# A minibinder for a Salinicola glycoside hydrolase

An arginine on a surface loop is the most distinctive residue of this site on a glycoside hydrolase from Salinicola. In the starting model, a 92-residue minibinder meets it with both backbone hydrogen bonds and a salt bridge, while also covering nearby tyrosines and tryptophans. The structures and binding outcomes described here all come from computation rather than measurement.

Target sequence: MLLLLLAGCSTQKAIVTRDDGPAIDGNNLSIDRILVMSAAKDALGTPYRWGGTTPSGYDCSGLVQMAYGKIGISLPRTSNEQFHALDEIDVARPGDLLFFGSGSHATHVGIYMGDRRMIHAPGNGRTVSVSSLDVRYWRKHYLGAAAPAN

Starting binder: SYEARFRAMDDDEIEDFLRELLADPEQRELFIRLAREYTGNDDIYRQLASIGDLDSLVNTVYMYFFLDDEYDENAEESFEKMVEIMDALAAQ

Each variant is built on the working design, meaning the best so far, and compared with it. Replacements are always in the binder, and target residues are marked as such.

## The helices facing the target's aromatic residues

What happens when D55L puts a leucine in helix 5?

Prediction: The effect is negative. D55 only grazes target S102, and the variant cannot be placed reliably on the target. A polar side chain may suit this edge better than leucine, but so slight a contact explains little.

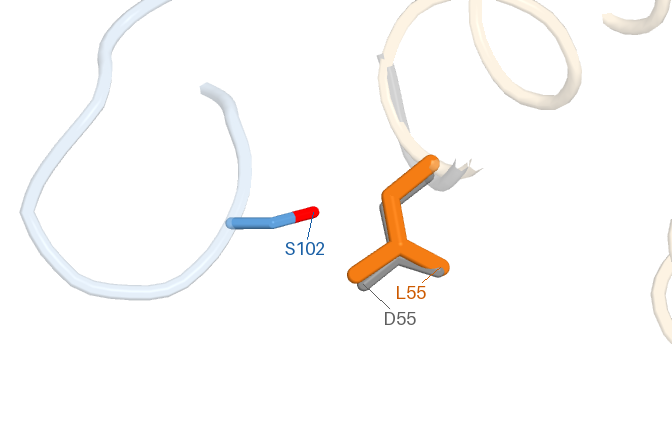
D55L beside target S102, with the old side chain in gray, the new one in orange and the target in blue. In every panel, a dashed line is a polar contact in that particular model; some don't hold up in repeat predictions, and the text doesn't count them.

How does Q47F/Y62V, in helices 4 and 5, fare?

Prediction: It scores far below the working design. Q47 originally rests against target W50, and Y62 against target Y137, but the variant yields no dependable pose. Valine may be too small to cover Y137, or phenylalanine may fit poorly beside W50, and the pair cannot separate these possibilities.

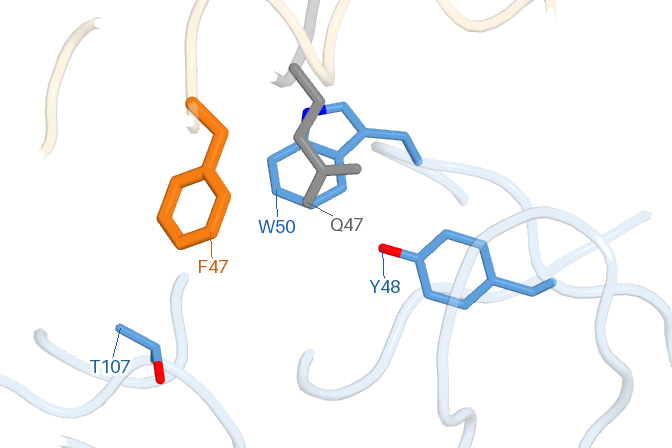
Q47F with target Y48, W50 and T107.

What does N59L/L67Q do to helix 5 and the following loop?

Prediction: The pair is tolerated, with no clear gain, and is not kept. L59 retains the hydrogen bond from its backbone to target Y137 and adds packing against target G101, Y137 and H141. Q67 preserves leucine's contacts with target R126 and W138 and adds a hydrogen bond to target S131. Extra contacts alone evidently do not guarantee higher predicted affinity.

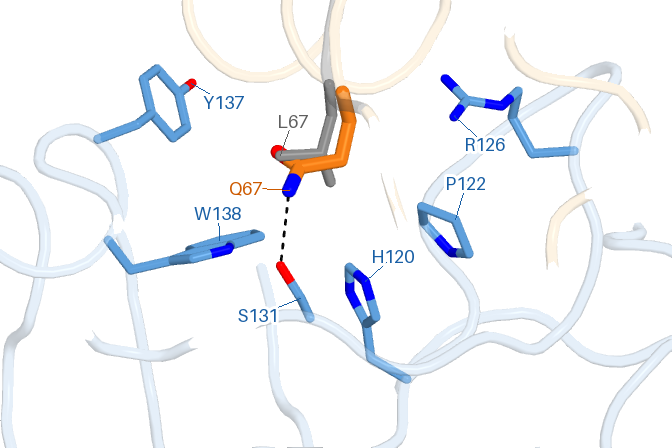
L67Q among target R126, S131, Y137 and W138.

How does D11E/I44P, in helices 2 and 4, compare?

Prediction: It scores about level with the working design, which stays unchanged. D11 only skims target V135, R136 and Y137, whereas the longer glutamate hydrogen-bonds to the backbone of the latter two. P44 lies against target N124, as isoleucine does. Proline can strain a helix and might offset a gain, or both replacements may be neutral.

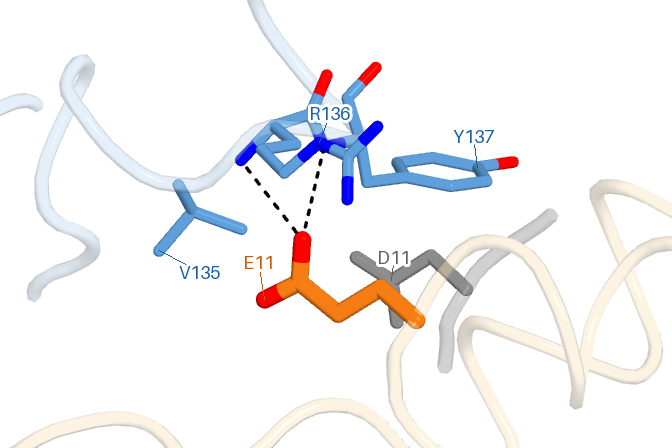
D11E near target V135, R136 and Y137.

What is the effect of M63I in helix 5?

Prediction: The replacement is advantageous and enters the working design. Like methionine, isoleucine sits against target H108, Y137 and W138, with its backbone bonded to target R126. It also reaches target P122, while binder E70 gains packing against target V130. The branched, less flexible side chain probably fills this ring-lined pocket more snugly.

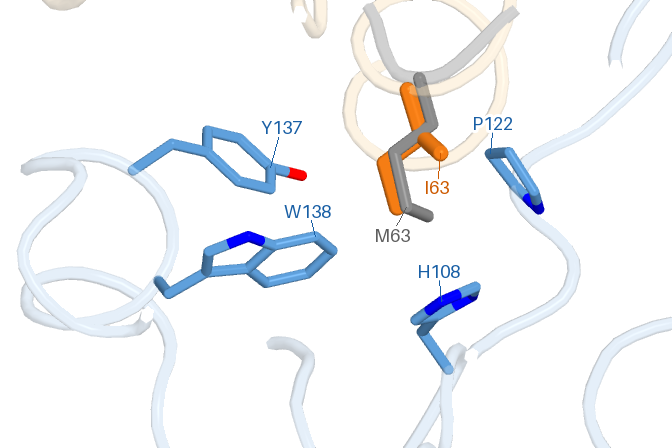
M63I among target H108, P122, Y137 and W138.

What follows from D43I in helix 4?

Prediction: Computed affinity is lower, so D43 stays. Aspartate brushes target R49 and W50, and isoleucine makes equally faint contact with target W50 and N124. Meanwhile, binder R46 loses its packing against target W50. The replacement may give up a useful charge near the target arginine without burying much hydrophobic surface in return.

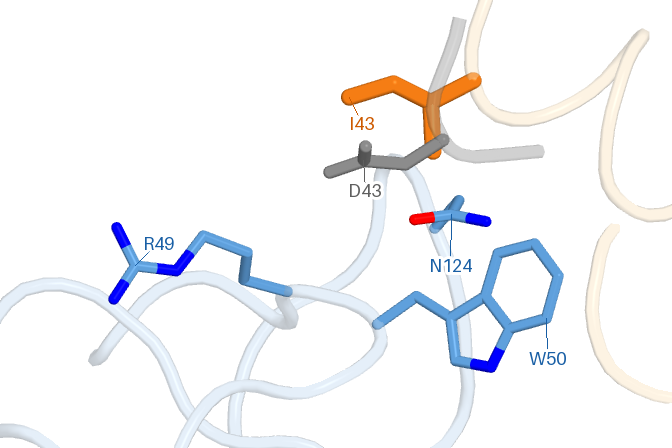
D43I with target R49, W50 and N124.

## The binder's acidic loop and neighbouring helix

How does the loop respond to D69T/D72Q?

Prediction: The effect is strongly negative. In the working design, D69 hydrogen-bonds to target H120, S129 and S131, and D72 forms a salt bridge with target R126. The variant has no trustworthy pose to inspect. Removing both carboxylates plausibly undoes this polar network, though the share of each is unknown.

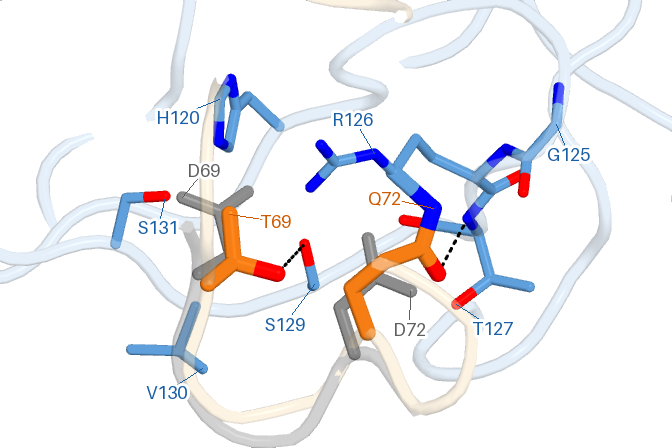
D69T/D72Q with target H120, R126, S129 and S131.

What does the calculation make of Q47E/Y71S?

Prediction: The pair is favored, and both replacements are carried forward. In helix 4, E47 keeps glutamine's packing against target W50 and adds a hydrogen bond to target Y48. In the loop, S71 exchanges tyrosine's packing against target V130 for a hydrogen bond to that residue's backbone, and binder E70 also stops packing there. Either new bond could account for the gain.

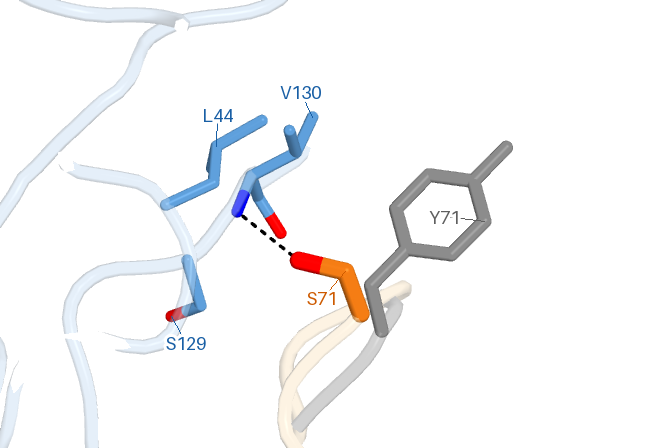
Y71S beside target L44, S129 and V130.

Where does D11P/N74Q, in helices 2 and 6, stand?

Prediction: It scores far below the working design. D11 by now has a salt bridge with target R136 and a hydrogen bond to the backbone of target Y137, and proline makes neither. N74 bonds to the backbone of target G125 and leans on target R126, while glutamine scarcely meets them. The whole binder shifts, losing the backbone bond from I63 to target R126, among other contacts. Either replacement might trigger the movement.

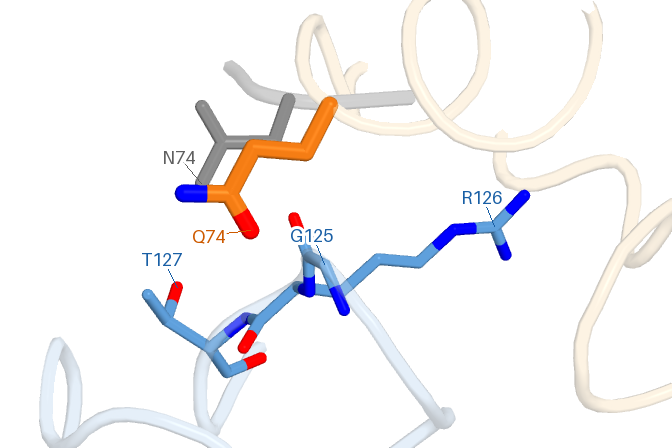
N74Q near target G125, R126 and T127.

What changes with S78Q, further along helix 6?

Prediction: Modelled affinity is higher, and Q78 joins the working design. Serine hardly reaches target N124, G125 and R126. Glutamine hydrogen-bonds to the backbone of the first and packs against the other two, so its extra length seems to bridge a gap. Binder D69 also rearranges, trading bonds to target H120 and S129 for one to the backbone of target S132.

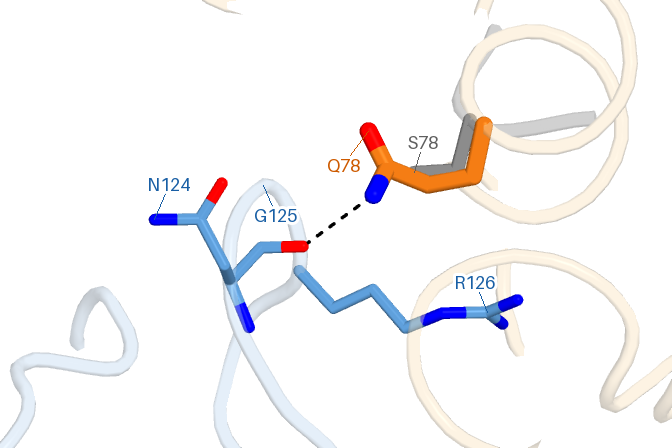
S78Q with target N124, G125 and R126.

How does L67V fare in the loop after helix 5?

Prediction: It is damaging, and L67 remains. Valine keeps the backbone bond to target R126 and the packing against target Y137 and W138. Binder D69 loses its bond to target S132 but gains contacts with target H120 and R126. These changes do not explain the result. Since glutamine is tolerated here alongside N59L, valine's shorter reach or its branching near the backbone may be responsible.

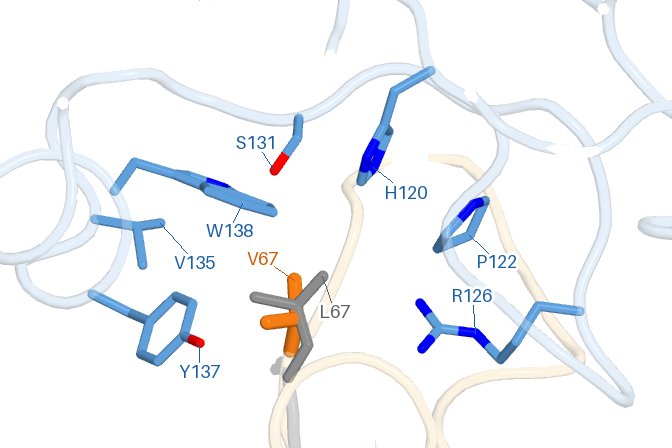
L67V among target P122, R126, Y137 and W138.

## The central pocket and its polar rim

What comes of E15D/I63K, in helices 2 and 5?

Prediction: The calculation strongly disfavors it. The shorter D15 keeps the salt bridge with target K140 but loses glutamate's contacts with target Y137 and H141. K63 hydrogen-bonds to target H108 and still touches target Y137 and W138, but no longer packs against target P122. The backbones at binder positions 63 and 67 both let go of target R126. Burying a charge in this pocket is probably costly, although the shortened acid may contribute too.

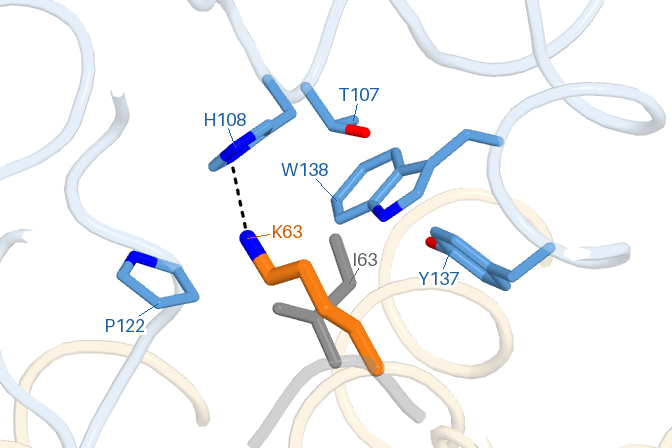
I63K among target H108, P122, Y137 and W138.

What if E47I/D72V makes two acidic positions hydrophobic?

Prediction: Expected affinity is far lower. Isoleucine cannot reproduce the hydrogen bond from E47 to target Y48, nor can valine replace the salt bridge from D72 to target R126. The model finds no convincing placement for the variant, so this explanation is inferred from the old contacts alone.

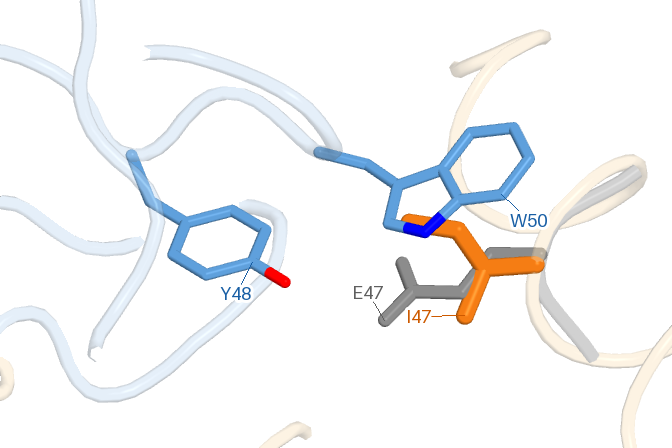
E47I beside target Y48 and W50, with the variant laid onto the earlier design's pose.

How does D53R/Y64S compare with the working design?

Prediction: It scores above it, and both replacements are kept. In the loop before helix 5, D53 has no lasting target contact, whereas arginine lies against target H105. In helix 5, S64 gives up tyrosine's hydrogen bond to target Y48 and its packing against target Y48, G123 and N124. It bonds instead to the backbone of target N124 and keeps its own backbone bond to target R126.

Binder E47 now packs against target Y48, and binder N59 gains a bond to target T107 while losing its backbone bond to target Y137. The smaller serine may let its neighbours settle closer, but the gain could equally come from the arginine.

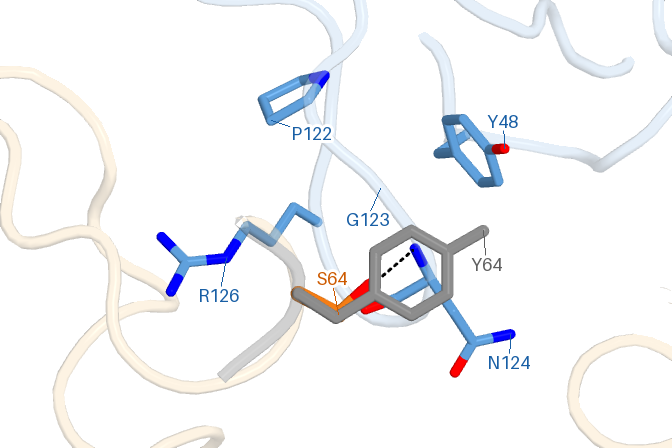
Y64S with target Y48, G123, N124 and R126.

What results from T39Y/D72N, in helix 3 and the acidic loop?

Prediction: The pair is highly damaging. Tyrosine, like threonine, only skirts the target loop around N124. N72 still rests against target R126 but lacks the salt bridge. Binder D69 picks up a bridge to that arginine, while packing is lost elsewhere, including between E15 and target H141. Asparagine is close to aspartate in shape, which points to charge as important at position 72, although T39Y cannot be excluded.

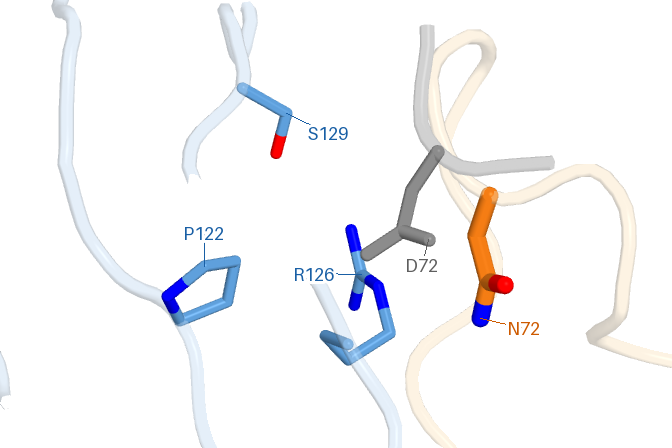
D72N near target P122, R126 and S129.

What is the outcome of D12E/A75L, in helices 2 and 6?

Prediction: The effect is strongly negative. D12 forms salt bridges with target R136 and K140, whereas glutamate makes little contact with either despite having the same charge. L75 packs against target R126, which alanine only approaches. Helix 4 also rearranges its contacts, and E47 loses its bond to target Y48. The longer acid may fit badly, or leucine's bulk may nudge the binder aside.

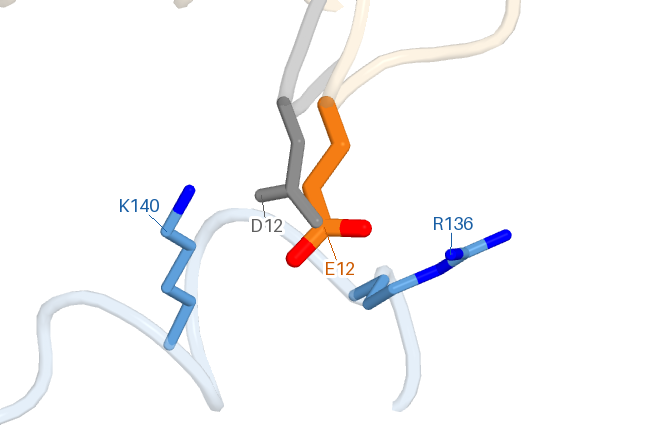
D12E beside target R136 and K140.

## The whole interface

The best design of the series carries Q47E/D53R/M63I/Y64S/Y71S/S78Q. It scores far above the start, and its interface is predicted with confidence.

Final binder: SYEARFRAMDDDEIEDFLRELLADPEQRELFIRLAREYTGNDDIYRELASIGRLDSLVNTVYISFFLDDESDENAEEQFEKMVEIMDALAAQ

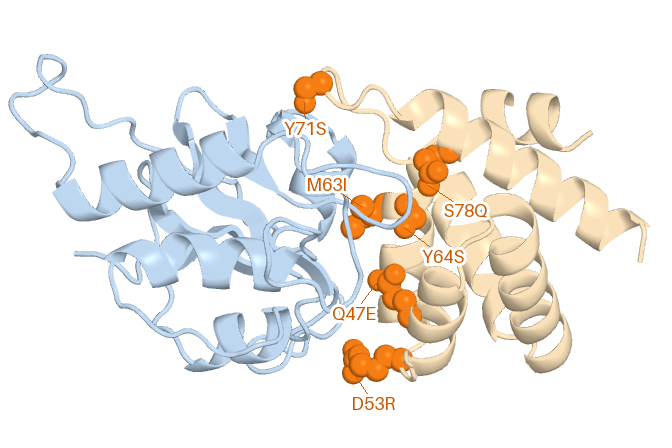
The final complex, with the target in pale blue, the binder in pale orange and side chains that differ from the start as orange spheres.

The predictions favor a hydrophobic centre, with isoleucine at binder position 63 against target H108, P122, Y137 and W138, and leucine rather than valine at 67. They also favor glutamine at 78, long enough to reach the backbone of target N124, and aspartate over the hydrophobic residues tried at 43 and 55. Single replacements support each of these choices.

The remaining preferences come from pairs and are less certain. The favored designs hold target R126 with D72 and with backbone bonds from positions 63, 64 and 67, and every variant lacking D72 scores far lower. They offer acids at 11, 12 and 15 to target R136 and K140, tyrosine at 62 to target Y137, glutamate at 47 to target Y48 and W50, and arginine at 53 to target H105. Small serines at 64 and 71 bond to the target's backbone, while D69 and N74 meet target S131 and R126, respectively.

The calculations argue against stripping charge from the acidic loop or placing lysine in the central pocket. Even conservative changes of length at 12, 15 and 74 deserve caution, since each appears in a variant with far lower predicted affinity.